Substitutions in a minibinder against elongation factor 2

A leucine sits midway along an exposed strand of the target, with its side chain between that strand and a nearby helix. The target is elongation factor 2 (EF-2/EF-G) from Actinomycetes, possibly just one domain of it, and the binder was a 64-residue miniprotein. All structures and outcomes here came from a prediction model and may not reflect real binding.

Target sequence: MREAAAAAGVNLLEPIDDVTVQVPDDLVGSVMSDLAARRGRVLGTDKADEGRTVVRAEIPEVELTRYAIDLRSLSHGAGTFTRQFARYEPMPESAAARVRRSA

Starting binder: MPLSFEELIRKVRKVARKYGASEVYLVLGPDNPDRFYILPKPKMPTDEDELAEEIRRIVRRFLQ

Predicted structure:
Amino acid sequence: MREAAAAAGVNLLEPIDDVTVQVPDDLVGSVMSDLAARRGRVLGTDKADEGRTVVRAEIPEVELTRYAIDLRSLSHGAGTFTRQFARYEPMPESAAARVRRSA
Amino acid sequence: MPLSFEELIRKVRKVARKYGASEVYLVLGPDNPDRFYILPKPKMPTDEDELAEEIRRIVRRFLQ
Repeated sequence: MREAAAAAGVNLLEPIDDVTVQVPDDLVGSVMSDLAARRGRVLGTDKADEGRTVVRAEIPEVELTRYAIDLRSLSHGAGTFTRQFARYEPMPESAAARVRRSA
Repeated sequence: MPLSFEELIRKVRKVARKYGASEVYLVLGPDNPDRFYILPKPKMPTDEDELAEEIRRIVRRFLQ
């Protein structure tokens, strides 16, 4: 039996950010749906100021390229967010095309 | 003409094998596409530089 020696491993990675989004309570569902559409993983929510909620998520950086603009639109200017690098994760092949377009 | 995804992988794998690397980790993101890690690194610094430059050329063609 011939062992199929693995050719040199080529592993695609993409940066993932920790993101917090603060919005009025009535927009939490819309924010969570939007983050999920960006391959985001919603980790949970916390109460912020009265009438506002913080949504915590992990999101690939390529999906955040236009997020400031998109969140402002979604929230009619009421939403804010922060982001910071968390780690690298394996990149799906379908996501590689998005990196090309973002250039 | 930009490389296909399959061509990117194939060309990077071929170059890595040429220099004795067993793993290459390519970081693809919206910022700088030139981040990568090679294991093991070539022993000679000139080989390491050559390998890095070959990988950069391939990645730039993919991102074109």

That leucine is the target's Leu12. The binder's first strand paired with the target's backbone from Gly9 to Leu13, while its two helices reached the target's helix around Ala96 to Arg100. Each round put substitutions into the best binder so far, called the parent.

Round 1 combined Leu26Phe and Leu63Ala. Leu26, in the pairing strand, touched the target's Val10 and Leu12, and Leu63, in the second helix, touched its Val99. With both changes, the binder likely ranked far below the parent. The model found no reliable bound arrangement. A crowded ring or a lost hydrophobic contact could each have been responsible.

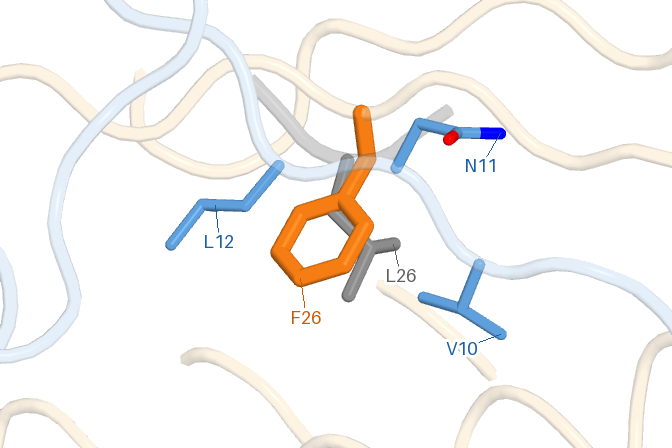
Leu26Phe beside the target's Val10, Asn11 and Leu12, with the old side chain gray, the new one orange and target residues blue. Dashes in these pictures mark polar contacts in a single prediction; the text counts only contacts that most of the models share.

Round 2 paired Val24Tyr with Tyr25Ala in the same strand. Val24 made backbone hydrogen bonds to the target's Gly9 and Asn11, and Tyr25 lay against its Asn11 and Leu13. There was reason to expect much weaker binding. The complex could not be modelled with confidence, perhaps because adding bulk at one position and removing it at the next unsettled the strand.

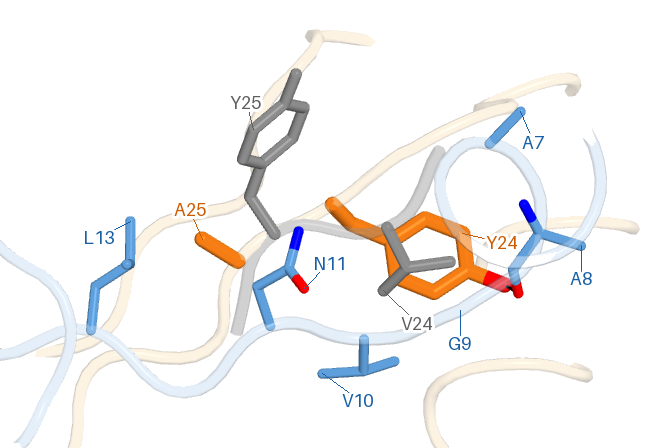
Val24Tyr and Tyr25Ala along the target's Ala7 to Asn11 and Leu13.

Round 3 tried Glu23Ala and Arg35Glu. Glu23 hydrogen-bonded to the target's Asn11, while Arg35, in the binder's second strand, only grazed the target's Pro15 and Tyr88. Predicted binding stayed about the same, and the parent was kept. Ala23 lost the bond and Glu35 gained one to Tyr88, so the effects may have cancelled, or both may have been small.

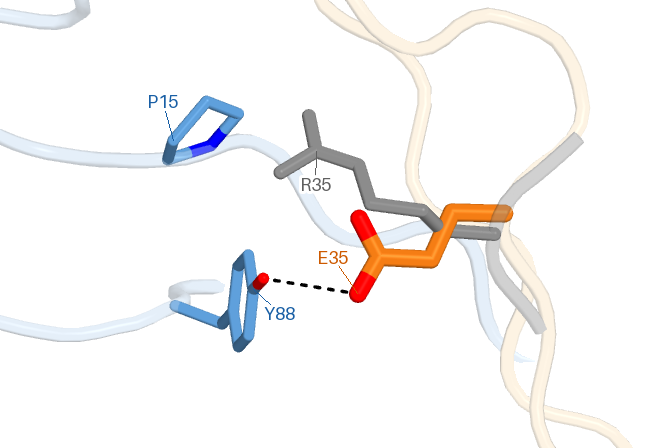
Arg35Glu near the target's Pro15 and Tyr88.

Round 4 made Phe5Ile and Arg13Ile in the first helix. Phe5 rested on the target's Leu12, Glu93 and Ala96. Arg13 touched its Ala7, Ala8 and Val10 and hydrogen-bonded to the Ala8 backbone. When these were introduced, predicted binding improved, and the variant became the parent. Ile5 kept the ring's partners, while Ile13 gave up the hydrogen bond and lay on the target's Gly9 and Val10. Compact hydrophobic side chains may have fitted better, though neither could be credited alone.

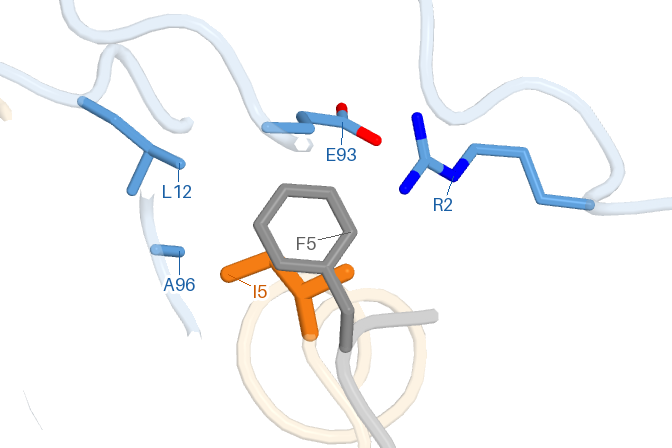
Phe5Ile among the target's Leu12, Glu93 and Ala96.

Round 5 brought in Val24Asn and Gln64Glu. Val24 paired with the target's Gly9 and Asn11, whereas the terminal Gln64 had no lasting contact. Adding these was expected to make binding far weaker, and no dependable complex emerged. I suspect position 24, since asparagine is polar and favors strands much less than valine does.

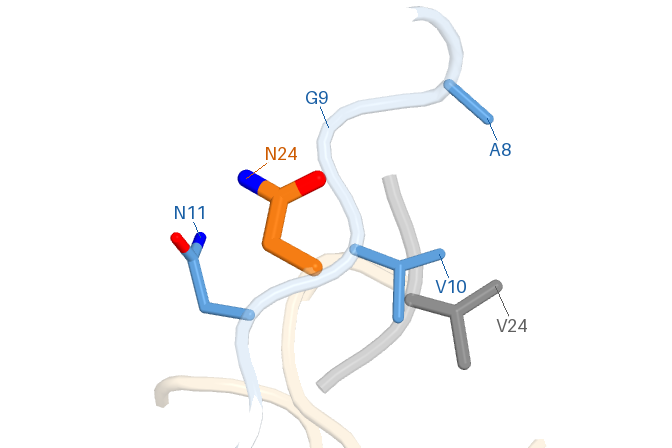
Val24Asn beside the target's Ala8 to Asn11.

Round 6 tested Leu26Phe alone. Leu26 touched the target's Leu12 and made backbone bonds to its Asn11 and Leu13. With phenylalanine there, the binder likely ranked far below the parent, again without a trustworthy placement. The ring was probably too large for the space beside Leu12, which could suffice to explain round 1.

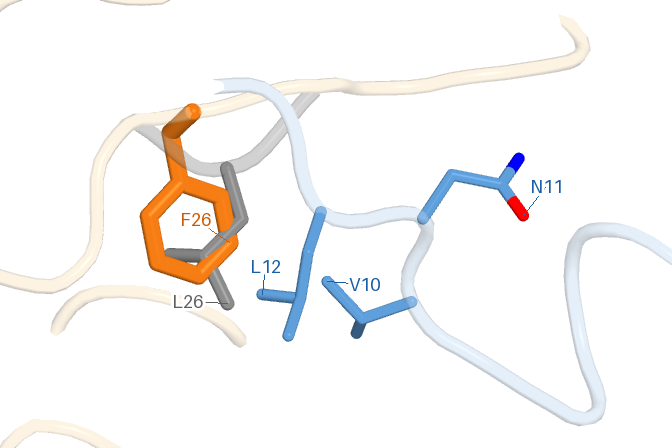
Leu26Phe against the target's Val10, Asn11 and Leu12.

Round 7 joined Glu6Arg to Leu28Val. Glu6, in the first helix, sat near the like-charged Glu93 of the target. Leu28, in the pairing strand, touched the target's Leu12, Met91 and Val99. There was reason to expect a large loss of binding strength. Arg6 found no stable partner, Val28 no longer reached Leu12, and the binder's Val27, Pro30 and Phe62 each lost contact with part of the target. The shorter valine may have left a gap.

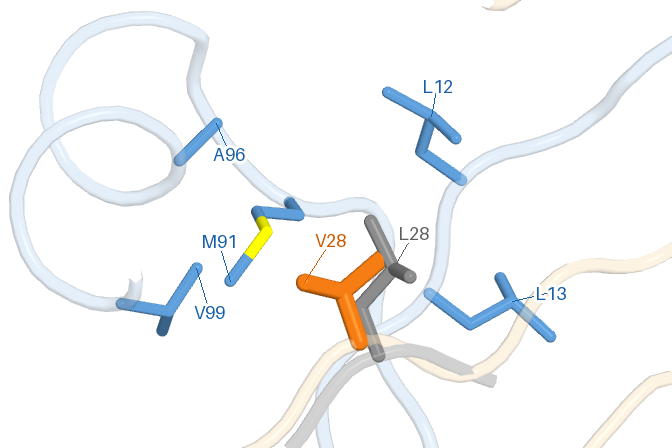
Leu28Val among the target's Leu12, Leu13, Met91, Ala96 and Val99.

Round 8 used Glu6Lys and Leu63Asn, replacing the glutamate near the target's Glu93 and the leucine on its Val99. For this variant, binding probably deteriorated. Lys6 only brushed Glu93, and Asn63 left Val99 and just skimmed the target's Arg100. Reversing the charge produced no salt bridge, so there was apparently little to offset the lost hydrophobic contact.

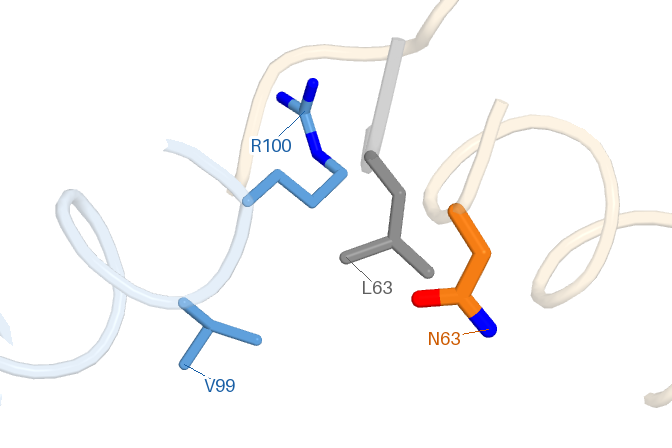
Leu63Asn near the target's Val99 and Arg100.

Round 9 made Ile13Arg, restoring the original residue, together with Arg17Glu. Ile13 lay on the target's Gly9 and Val10, and Arg17, further along the first helix, hardly reached its Ala8. With these in the parent, modelled binding improved, and both were carried forward. Arg13 and Glu17 each touched Ala8 and hydrogen-bonded to its backbone, and the binder's Val24 regained a bond to the target's Asn11 that had vanished in round 4. Exposed loop backbone suits polar partners, and the opposite charges, a helical turn apart, may also have steadied each other.

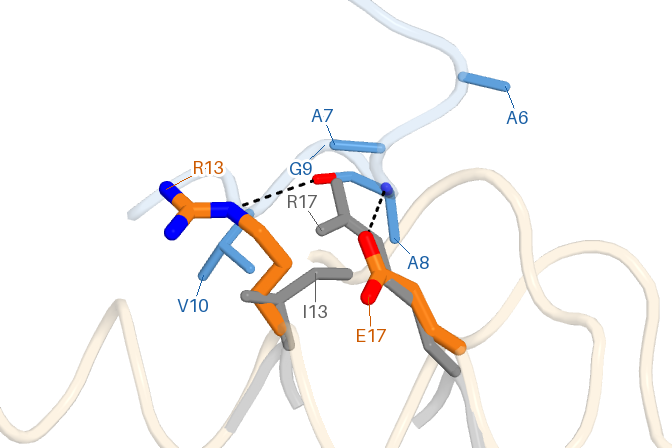
Ile13Arg and Arg17Glu beside the target's Ala6 to Val10.

Round 10 tried Val27Leu at a strand position touching the target's Tyr88. Adding it was predicted to weaken binding. Leu27 kept Tyr88 and also reached the target's Leu13, so the contacts did not explain the decline. Valine's greater preference for strands is one possibility.

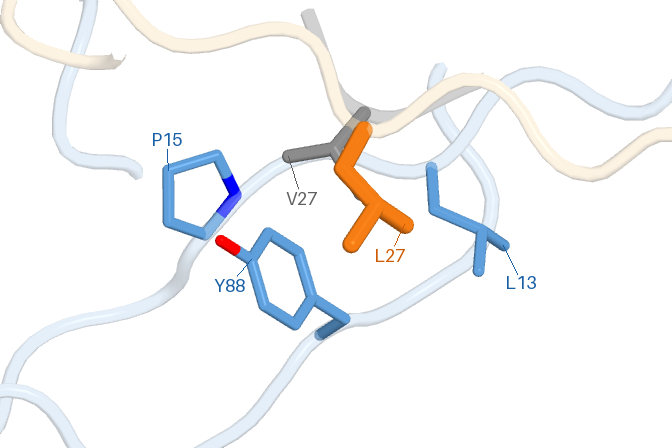
Val27Leu near the target's Leu13, Pro15 and Tyr88.

Round 11 combined Leu26Ile and Leu28Val. Both leucines touched the target's Leu12, with Leu26 also on its Val10 and Leu28 on its Met91. With this pair, the binder likely ranked far below the parent. The backbone pairing survived, but Ile26 lost Val10, and Val28 lost Leu12 while picking up the target's Val99. As in round 7, valine fell short of Leu12, suggesting that reach mattered here, though it was never tested alone.

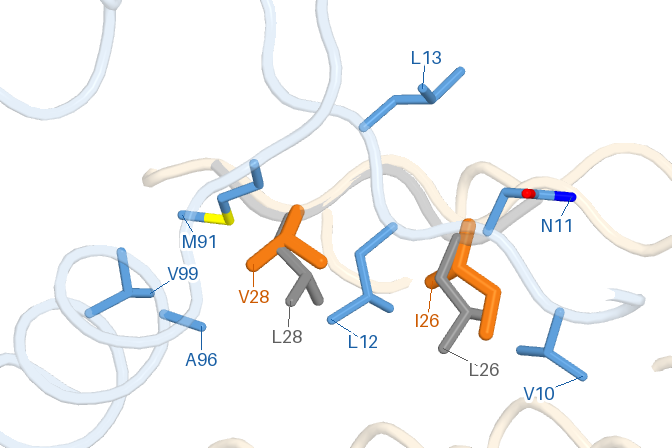
Leu26Ile and Leu28Val by the target's Val10 to Leu13, Met91, Ala96 and Val99.

Round 12 made Ile5Tyr, at the helix position resting on the target's Leu12, Glu93 and Ala96. There was reason to expect weaker binding. Tyr5 kept those partners, and the binder's Ile9 gained Leu12, but its Leu26 lost the target's Val10. A ring may have shifted the neighboring side chains unfavorably, which would also fit the predicted gain when phenylalanine was replaced in round 4.

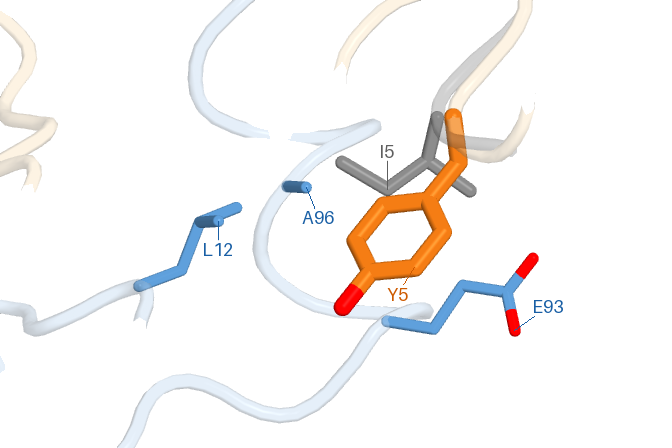
Ile5Tyr among the target's Leu12, Glu93 and Ala96.

Round 13 tested Glu23Lys, replacing the strand residue hydrogen-bonded to the target's Asn11. For this variant, binding probably worsened. Lys23 merely grazed the target's Gly9, and the binder's Val24 also lost a bond to Asn11. Alanine had been tolerated here alongside Arg35Glu, so either that second change compensated or lysine carried a cost of its own.

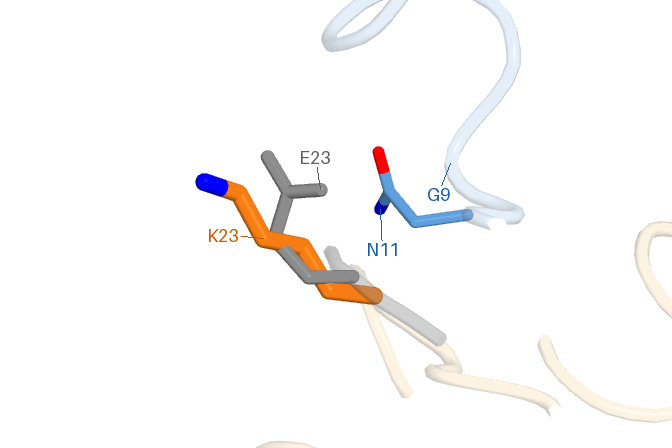
Glu23Lys near the target's Gly9 and Asn11.

Round 14 made Val24Asp, in the stretch paired with the target's Gly9 and Asn11. When it was introduced, predicted binding declined sharply, and the model could not place the binder with confidence. Tyrosine and asparagine had fared similarly in combinations. Although valine's bonds came from its backbone, its small, branched, nonpolar side chain probably held the strand in shape for pairing.

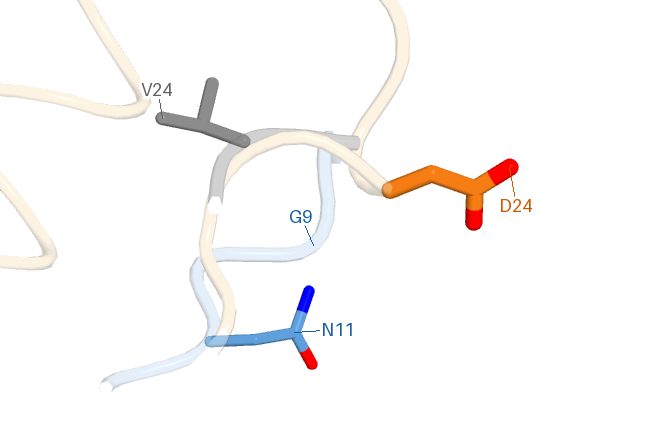
Val24Asp laid onto the parent's pose, beside the target's Gly9 and Asn11.

Round 15 paired Tyr25Glu with Gly29Tyr. Tyr25 covered the target's Asn11 and Leu13, and Gly29, in the loop after the strand, made glancing contact with its Pro15 and Val99. Adding these was expected to make binding far weaker. Glu25 kept only Leu13, and the binder's Val24 lost a bond to Asn11. Tyr29 lay on the target's Pro15 and Glu61, while the binder's Pro30 exchanged Glu61 for Val99. Less cover over the strand, a displaced loop, or both could have been the cause.

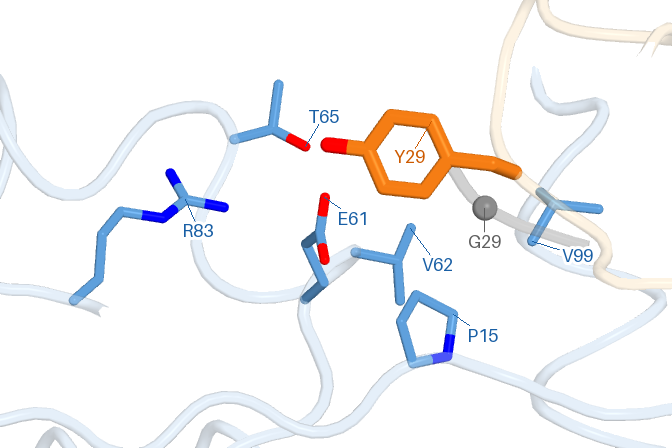
Gly29Tyr near the target's Pro15, Glu61, Val62 and Val99.

Round 16 tried Leu3Ile in the binder's N-terminal loop, where the backbone hydrogen-bonded to the target's Arg100. With it, the binder likely ranked above the parent, and it became the new parent. Ile3 kept that bond, and the binder's Ile9 gained contact with the target's Leu12. Any benefit was probably indirect, perhaps through how the first helix sat.

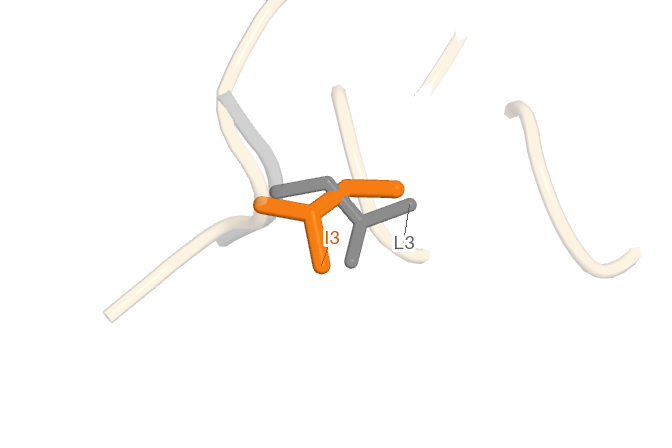
Leu3Ile, with no target residue close enough to be drawn.

Round 17 tested Phe62Trp in the second helix. Phe62 lay on the target's Ala96 and Arg100, with a backbone bond to the latter. There was reason to expect weaker binding. Trp62 kept these and added the target's Val99, but the binder's Leu63 lost Val99 and its Pro2 lost Arg100. The larger ring seemed to gain contact at its neighbors' expense.

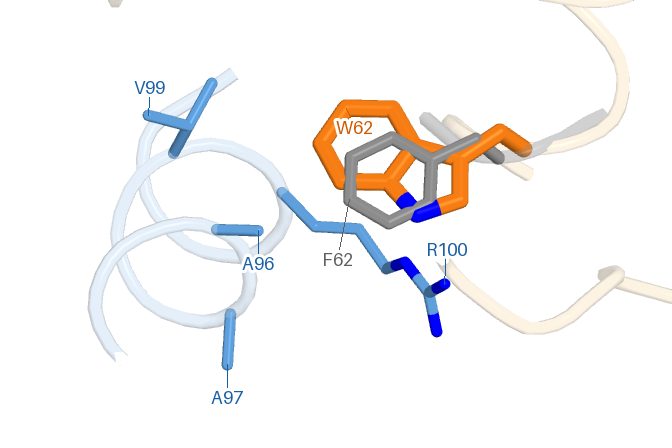
Phe62Trp against the target's Ala96, Ala97, Val99 and Arg100.

Round 18 combined Leu51Ala with Phe62Trp. Leu51, also in the second helix, had no persistent target contact, while Phe62 lay on the target's Ala96 and Arg100. For this variant, binding probably deteriorated. Ala51 stayed clear of the target, and the contacts shifted as in round 17, suggesting that tryptophan was again the cause.

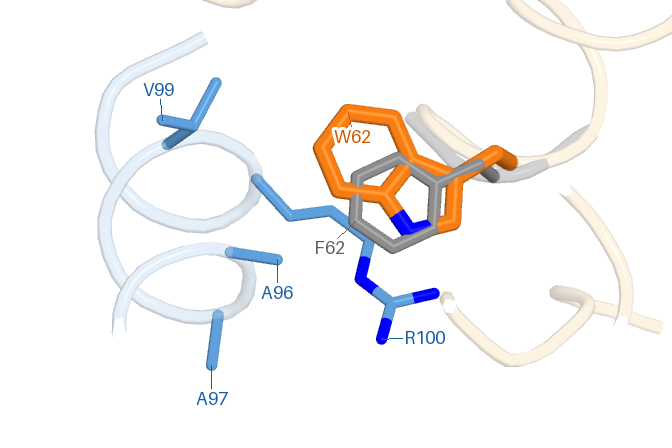
Phe62Trp in the double variant, beside the target's Ala96, Ala97, Val99 and Arg100.

The best design overall came from round 16 and differed from the start by Leu3Ile, Phe5Ile and Arg17Glu. It was predicted to bind far better than the starting binder, with a confidently modelled interface.

Final binder: MPISIEELIRKVRKVAEKYGASEVYLVLGPDNPDRFYILPKPKMPTDEDELAEEIRRIVRRFLQ

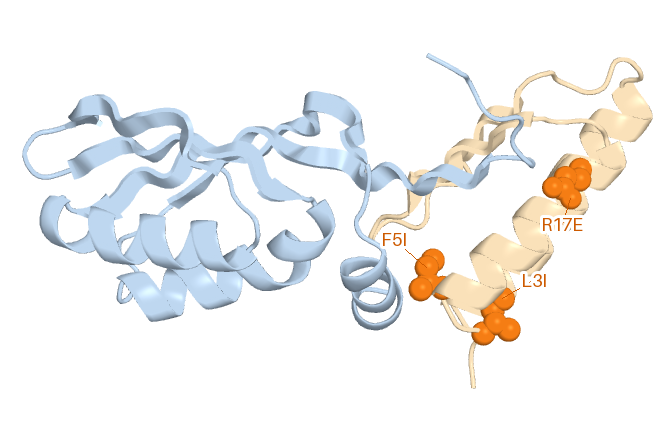
The whole final complex, with the target pale blue, the binder pale orange and the side chains that differ from the start as orange spheres.

For this target, the predictions favor a binder strand paired with the target's Gly9 to Leu13, with closely fitting aliphatic side chains around its Leu12. In the binder, that meant valine at 24 and 27, leucine at 26 and 28, and isoleucine at 5, with isoleucine at 3 probably helping indirectly. They also favor the binder's Tyr25 and Glu23 beside the target's Asn11, Arg13 and Glu17 together at the target's Ala8 backbone, and Phe62 and Leu63 against the target's Ala96 to Arg100, though several of these were only varied in pairs.

The predictions argue against rings at binder positions 5 and 26, tryptophan at 62, lysine at 23, leucine at 27, a polar or bulky residue at 24, and probably a shorter one at 28. A positive charge at 6 showed no benefit in the combinations tried, and touching more of the target often failed to improve predicted binding.